# Reshaping a minibinder against RsfS

A binder at this site on RsfS, the ribosomal silencing factor from a Clostridiaceae bacterium, faces a mixed surface. Leucines, isoleucines and aromatic rings sit beside acidic side chains and exposed backbone, so covering the greasy patches risks burying polar groups without partners.

Target sequence: MDNENKNLSAFVNILEEKKAKDIRIIDISELTTIAHYFVIASGTSVTHIKSLADHLVDKLSENDIKPLRVEGYNSARWILLDYGDIVVHIFHEEDRDYYSLERLWQDGKFVESAKTSGNIDA

Starting binder, 89 residues: MFEELRRELLEAIKRPPPYGLMFRIILFYVLLAFLRGRRADRETVRRVDRRIDARIREPTRAYYGEEISPEDWEDVIDDIIEYVRELLQ

In silico complex, binder last:
Amino acid sequence: MDNENKNLSAFVNILEEKKAKDIRIIDISELTTIAHYFVIASGTSVTHIKSLADHLVDKLSENDIKPLRVEGYNSARWILLDYGDIVVHIFHEEDRDYYSLERLWQDGKFVESAKTSGNIDA
Amino acid sequence: MFEELRRELLEAIKRPPPYGLMFRIILFYVLLAFLRGRRADRETVRRVDRRIDARIREPTRAYYGEEISPEDWEDVIDDIIEYVRELLQ
Repeated sequence: MDNENKNLSAFVNILEEKKAKDIRIIDISELTTIAHYFVIASGTSVTHIKSLADHLVDKLSENDIKPLRVEGYNSARWILLDYGDIVVHIFHEEDRDYYSLERLWQDGKFVESAKTSGNIDA
Repeated sequence: MFEELRRELLEAIKRPPPYGLMFRIILFYVLLAFLRGRRADRETVRRVDRRIDARIREPTRAYYGEEISPEDWEDVIDDIIEYVRELLQ
């Protein structure tokens, strides 16, 4: 888990650089093969949400980390960035409340780490 | 109970257009909430997850770059609902 925690910290730090709101990490690996973790964050506008996605992709590509797919970018109400073991969700606040992924995944473990620079709420 | 579940699944996939991984996540998400309400164990949840994955990956190339028709989604949803019905009996 140390390597995954270091990777998670990078995702969180990059999202915080562009002021993503309410960043949450959920360990979903015990329930599904979709991913090991969801990283969930909010943006305040279409422009902000696109900039969060763009920044994440740009910064991770500096270390040769590229997403397998990006979904929902054009509408930017929910952008999904699939990094394999980590899937990032960037929502407009209204759509985040509608889907409430973190509430229904309560059996997933919220990840907290002293090495994580972001505020990961439980 | 299962007619309500079907309605919820169909409503959940109308917004946004269903593509690849979002669709799988939406289906699993609605089903997880349903299974929790029925106090299903974790193994039942994993079996449903695997059924969704198999139904999305194998039967249709559309998930790999094409939009999926509403009828194809209804067939997937109906298959998954029948599978869940069998698991909970």

All structures and binding effects here came from computation, and none was measured. Every swap was in the binder, and each candidate was built from the best design so far.

## Methionine 22 to valine, valine 45 to aspartate

For binding to the target, these swaps were predicted to be very harmful, leaving no reliable placement. Met22, in the binder's second helix, had lain against target Glu71, Trp78 and Leu80, while Val45, in the third, grazed target Leu31. Valine may have been too short, or aspartate unwelcome beside a leucine.

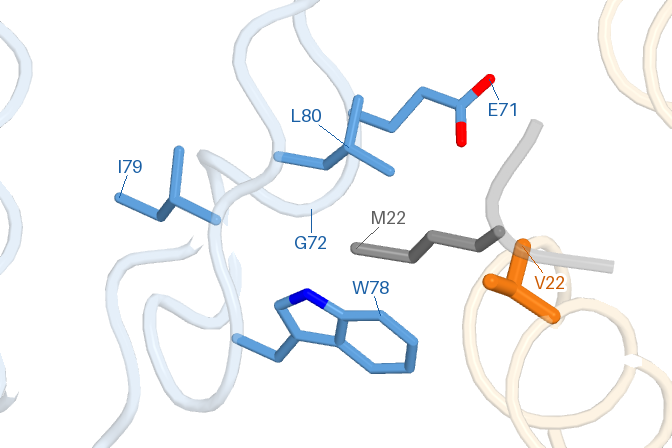
Methionine 22 to valine, overlaid on the earlier pose near target Glu71, Trp78 and Leu80, with the old side chain gray, the new orange and the target blue. Throughout, dashed lines are the polar contacts of just the one model drawn; the text counts only contacts that most of the models share.

## Methionine 22 to glutamate, alanine 33 to aspartate

With these swaps, modelled binding stayed about the same, so neither was kept. Binder Glu22 still reached target Trp78 and Leu80, though it put negative charge near target Glu71. Binder Asp33 lost alanine's contact with target Leu104. Position 22 apparently tolerated a long polar side chain.

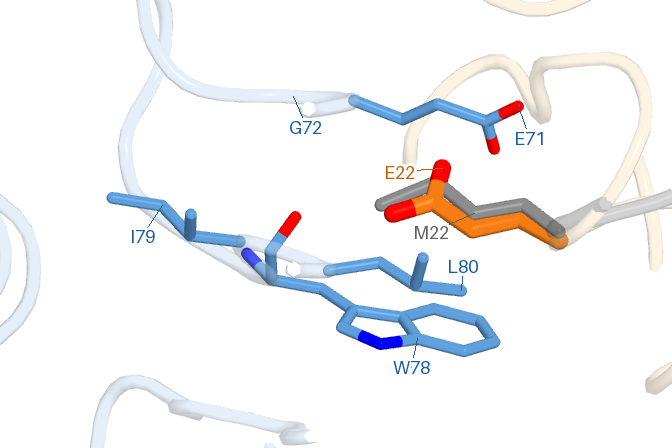
Methionine 22 to glutamate, near target Glu71, Trp78 and Leu80.

## Arginine 24 to tryptophan, arginine 46 to aspartate

This pair made predicted binding much weaker, with no dependable pose. Binder Arg24 had hydrogen-bonded to target Thr33 and rested on Ile34, which a rigid indole might struggle to copy. Binder Arg46 had been near target Glu30, where aspartate could be repelled.

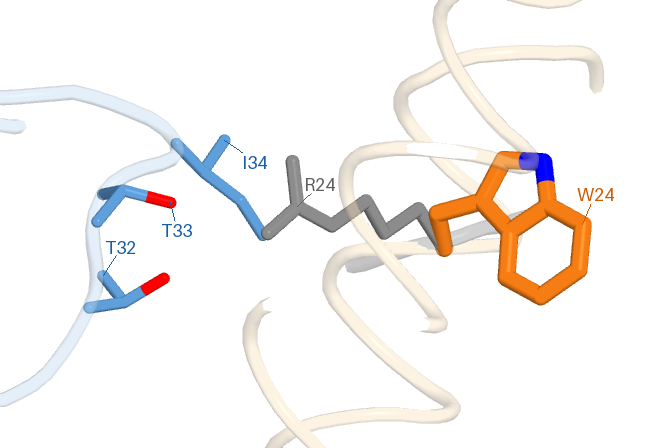
Arginine 24 to tryptophan, near target Thr32, Thr33 and Ile34.

## Leucine 21 to asparagine, tyrosine 29 to leucine, aspartate 49 to tyrosine

This candidate fell far short of the best design so far in predicted binding and could not be placed reliably. Three contacts were disturbed together: binder Leu21 around target Leu80, binder Tyr29 hydrogen-bonding to target backbone from Tyr99 to Leu101, and binder Asp49 bonding to target Thr32 and Thr33.

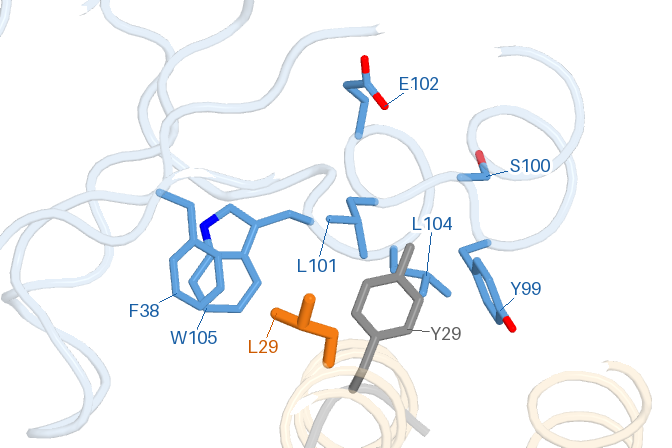
Tyrosine 29 to leucine, near target Tyr99, Leu101, Leu104 and Trp105.

## Leucine 21 to alanine, arginine 24 to tyrosine, leucine 32 to phenylalanine

Against the best design so far, predicted binding was weaker. Binder Ala21 kept target Leu80 but no longer reached Asp82 or Val87, and binder Tyr24 bonded to target Thr32 instead of Thr33. Binder Phe32 gained packing on target Leu31 and Leu104, apparently too little to compensate.

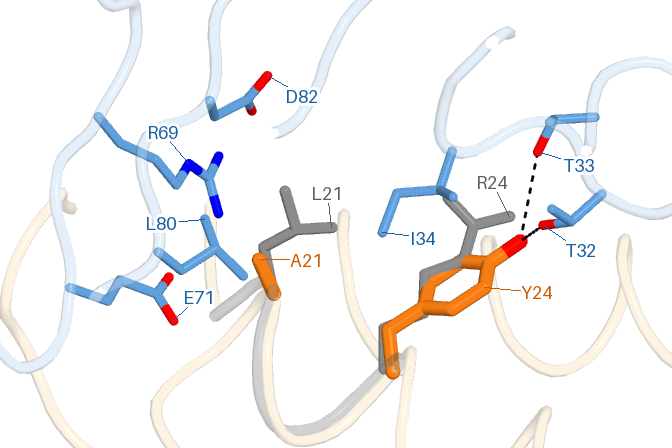
Leucine 21 to alanine and arginine 24 to tyrosine, near target Thr32, Ile34 and Leu80.

## Tyrosine 19 to glutamate, tyrosine 29 to isoleucine, valine 45 to asparagine

These swaps were computed to be very harmful to binding, and the pose became uncertain. The binder's Tyr19, in a loop, had rested on target Glu71, an awkward neighbor for another acid. Isoleucine at 29 could make no side-chain hydrogen bonds, and position 45 again turned polar. Any of these could have mattered.

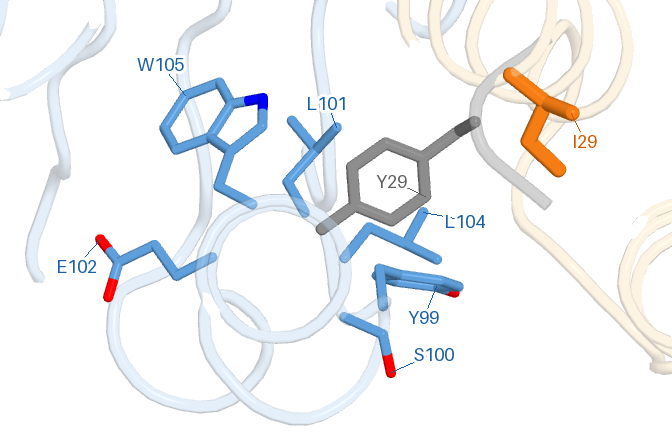
Tyrosine 29 to isoleucine, near target Tyr99, Leu101 and Trp105.

## Leucine 21 to valine, methionine 22 to phenylalanine, arginine 24 to tryptophan

With these swaps, the expected interaction weakened sharply, and no trustworthy complex emerged. All three sat early in the second helix, facing target Ile34, Glu71, Trp78 and Leu80. The new side chains were all hydrophobic, so shape, or the loss of arginine's hydrogen bond, may have been the problem.

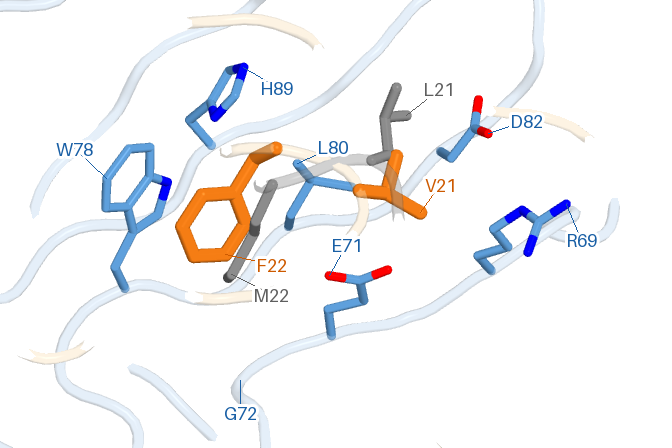
Methionine 22 to phenylalanine and leucine 21 to valine, near target Glu71, Trp78 and Leu80.

## Tyrosine 29 to asparagine, arginine 36 to glutamine

This pair made predicted binding stronger and was carried forward. Binder Asn29 gave up tyrosine's broad packing but kept a hydrogen bond to the backbone of target Tyr99 and added one to Trp105. In a binder loop, Gln36 traded a salt bridge with target Asp107 for contact with Lys109 and Phe110. Binder Ile25 now reached both target Trp78 and Trp105, suggesting that the helix had settled differently.

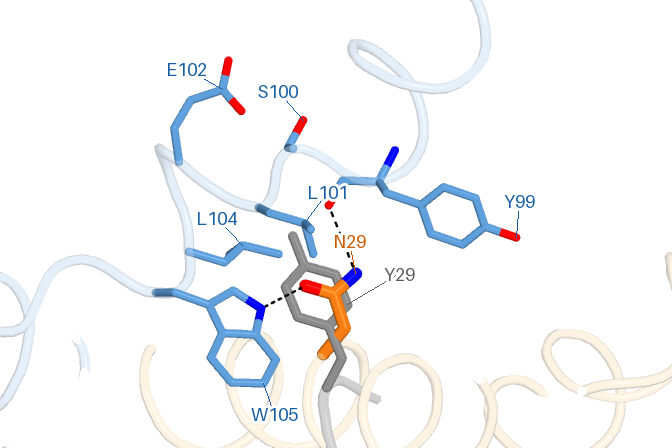
Tyrosine 29 to asparagine, near target Tyr99, Leu101 and Trp105.

## Tyrosine 19 to lysine, glutamine 36 to methionine

This candidate roughly matched the best design so far in predicted binding and was not adopted. Binder Lys19 only brushed target Glu71, where tyrosine had covered Glu71 and Gly72. Binder Met36 added contact with target Leu104. The loss and gain may have cancelled.

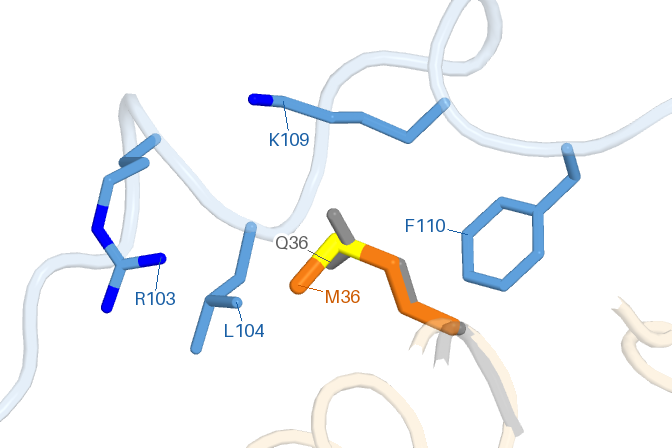
Glutamine 36 to methionine, near target Leu104, Lys109 and Phe110.

## Asparagine 29 to aspartate, arginine 42 to asparagine

Relative to the best design so far, modelled binding was weaker. Binder Asp29 still bonded to target Trp105 but lost the Tyr99 backbone, plausibly because a carboxylate cannot donate a hydrogen bond. In the third helix, Asn42 lost arginine's salt bridges to target Asp107 and Glu112, and binder contacts with target Phe110 also thinned.

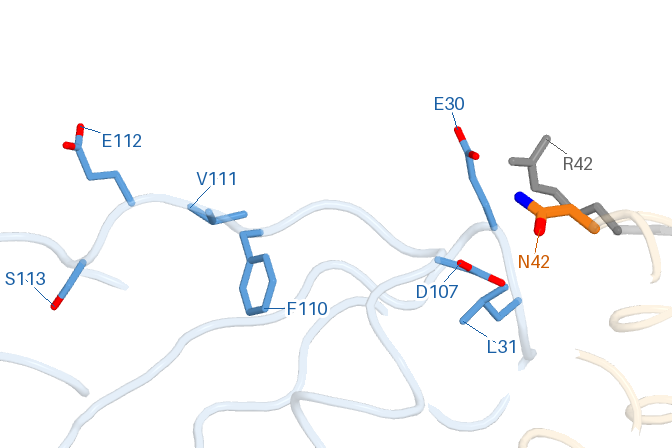
Arginine 42 to asparagine, near target Glu30, Asp107 and Glu112.

## Methionine 22 to glutamine, phenylalanine 28 to valine

For binding, these swaps were predicted to be beneficial, and both were kept. Binder Gln22 preserved methionine's contacts and added a hydrogen bond to the backbone of target Trp78. Its amide offered similar reach without glutamate's charge. Binder Val28 still touched target Trp105, so a ring seemed unnecessary there.

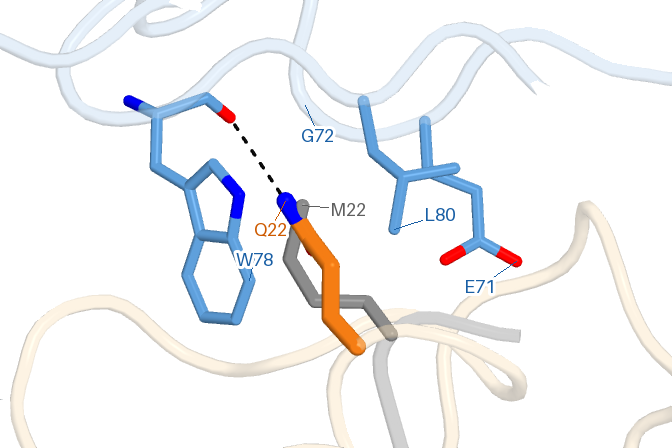
Methionine 22 to glutamine, near target Glu71, Trp78 and Leu80.

## Glutamate 11 to glycine, arginine 15 to histidine

With these swaps, predicted binding weakened. The binder's Arg15, in the loop after the first helix, had formed a salt bridge with target Asp95 and contacted Tyr98 and Tyr99; histidine made no lasting contact. Binder Glu11 had only grazed target Tyr98, but glycine may have loosened that helix, since neighboring Ala12 lost its bond to target Tyr99.

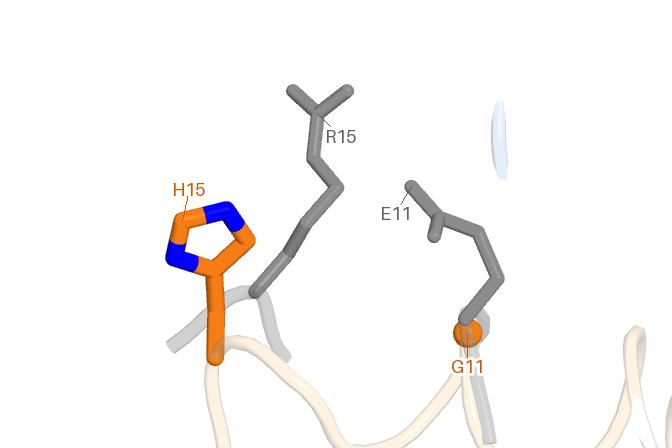
Arginine 15 to histidine and glutamate 11 to glycine, with the old binder overlaid on the new pose and no target residue close enough to draw.

## Arginine 15 to histidine, proline 18 to isoleucine, aspartate 41 to threonine

This trio made predicted binding stronger and became the best design so far. Binder His15 now leaned on target Arg77, and binder Lys14 on target Tyr98. Ile18 and Thr41, both in binder loops, made only glancing contacts, with target Trp78 and with Phe110 and Val111 respectively. The same histidine had just appeared in a weaker candidate, so context evidently mattered.

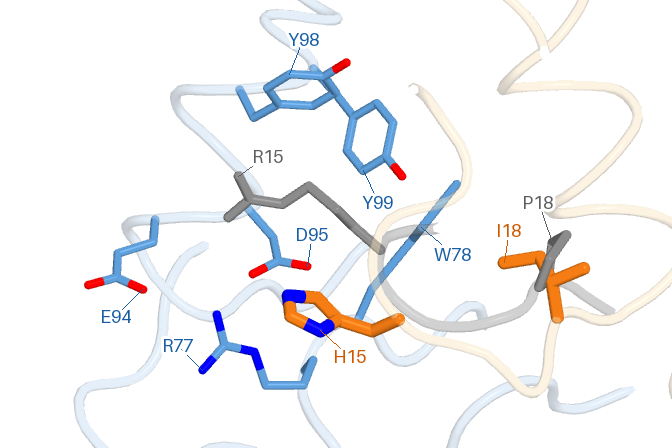
Arginine 15 to histidine and proline 18 to isoleucine, near target Arg77, Trp78, Asp95 and Tyr98.

## Alanine 12 to lysine, glycine 20 to proline, alanine 33 to leucine

This candidate trailed the best design so far in predicted binding. Binder Lys12 gained contacts with target Tyr98 and Tyr99, and binder Leu33 with target Arg103 and Leu104. However, binder Pro20 lost glycine's backbone hydrogen bond to target Glu71. Proline has no backbone NH, making it a plausible culprit.

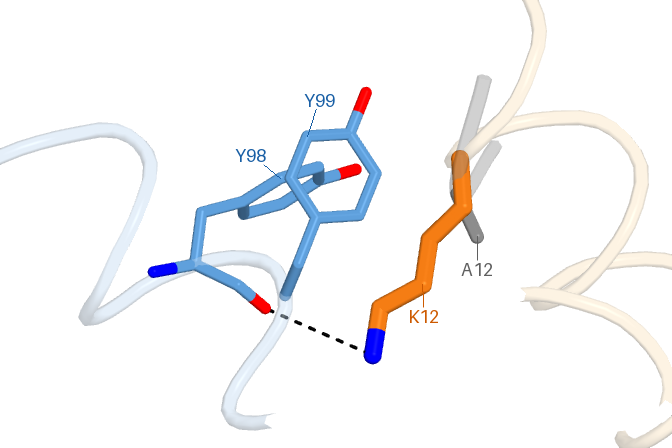
Alanine 12 to lysine, near target Tyr98 and Tyr99.

## Leucine 32 to serine, arginine 42 to leucine, arginine 46 to glutamine

Compared with the best design so far, computed binding was weaker. Binder Ser32 largely abandoned the hydrophobic patch of target Leu104, Trp105 and Phe110. Binder Leu42 reached target Leu31, but removing the two arginines cost salt bridges to target Glu112 and Glu30.

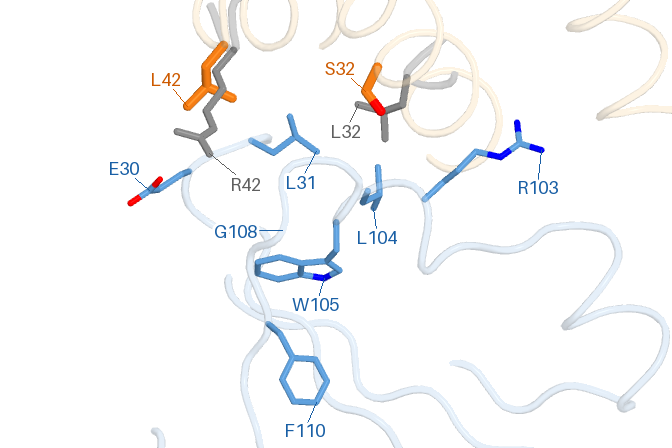
Arginine 42 to leucine and leucine 32 to serine, near target Leu31, Leu104, Trp105 and Phe110.

## Proline 16 to leucine, valine 45 to alanine

These swaps were predicted to be very harmful to binding. Binder Ala45 kept target Phe110 but lost Leu31. Neither residue at 16 held a steady contact, yet nearby binder Ala12, Lys14 and His15 all lost theirs, so proline may have been shaping the loop.

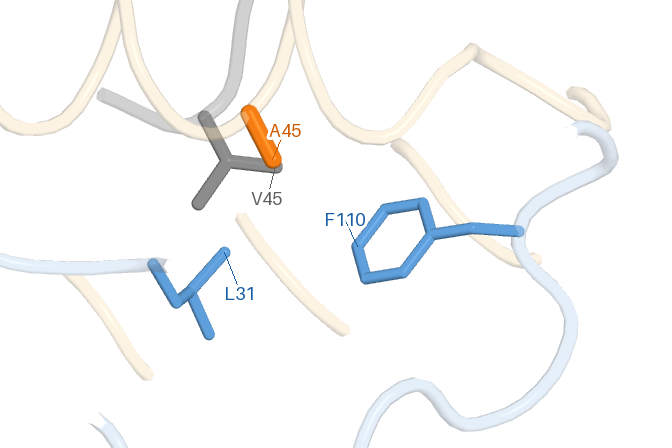
Valine 45 to alanine, near target Leu31 and Phe110.

## Arginine 24 to lysine, arginine 46 to lysine

With these swaps, expected binding weakened greatly. Binder Lys24 kept arginine's contacts with target Thr33 and Ile34, while binder Lys46 lost both the salt bridge and the hydrogen bond to target Glu30. Binder residues 12, 14 and 15 again lost contacts. The local changes did not fully explain so large a drop.

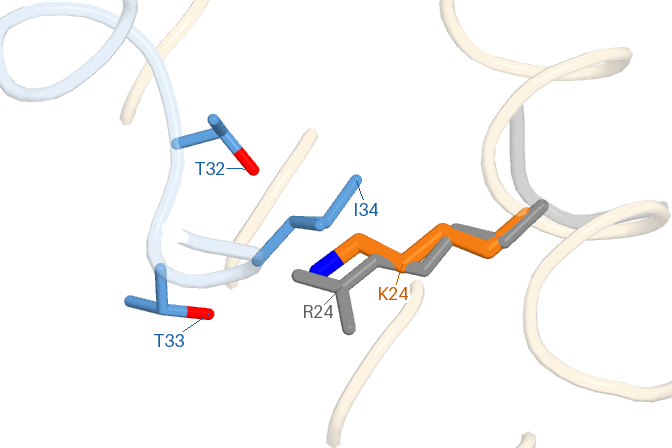
Arginine 24 to lysine, near target Thr32, Thr33 and Ile34.

## Leucine 21 to glutamate, alanine 33 to glutamate, alanine 40 to leucine

This trio made predicted binding much weaker. Binder Glu21 lost target Ile34 and Asp82 and lay against Glu71, probably a poor setting for an acid. Binder Glu33 touched target Leu104, while Leu40, in a binder loop, lost alanine's contact with target Phe110.

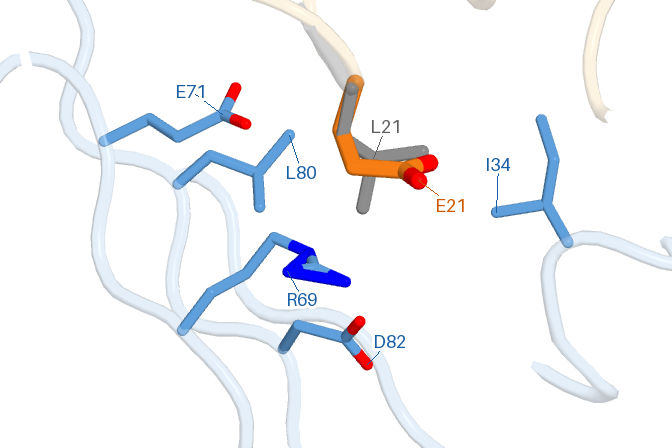
Leucine 21 to glutamate, near target Ile34, Glu71, Leu80 and Asp82.

## What the predictions favored

The best design overall carried His15, Ile18, Gln22, Val28, Asn29, Gln36 and Thr41. Its predicted binding was far better than the start's, with a confidently modelled interface.

Final binder: MFEELRRELLEAIKHPPIYGLQFRIILVNVLLAFLQGRRATRETVRRVDRRIDARIREPTRAYYGEEISPEDWEDVIDDIIEYVRELLQ

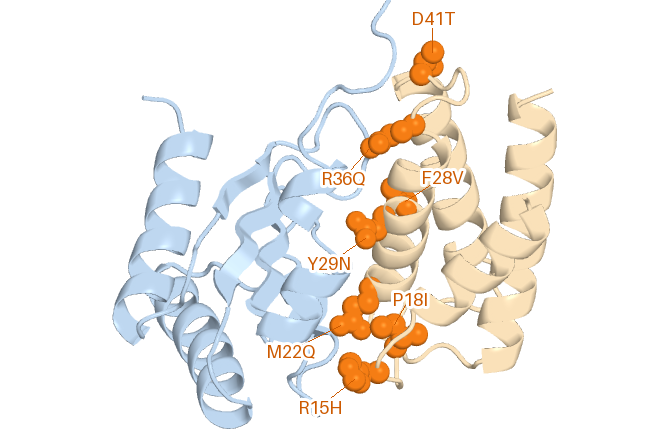
The final complex, with the target pale blue, the binder pale orange and the changed side chains as orange spheres.

Because swaps always came in groups, each positional preference is an inference. The predictions favored a second helix with aliphatic side chains at binder positions 21, 25, 26, 28 and 32, covering target Ile34, Trp78, Leu80, Leu104 and Trp105. Among these, they favored neutral amides at 22 and 29, able to hydrogen-bond to target backbone.

Around that core, they favored binder Gly20 bonding to target Glu71, Arg24 and Asp49 bonding to the target's Thr32 and Thr33 loop, and Arg42 and Arg46 pairing with target Glu112 and Glu30. Binder Ala40 and Val45 suited target Phe110.

They argued against shrinking or charging the binder's Leu21, Leu32 and Val45, replacing those arginines even with lysine, and disturbing the backbone at binder Pro16 or Gly20.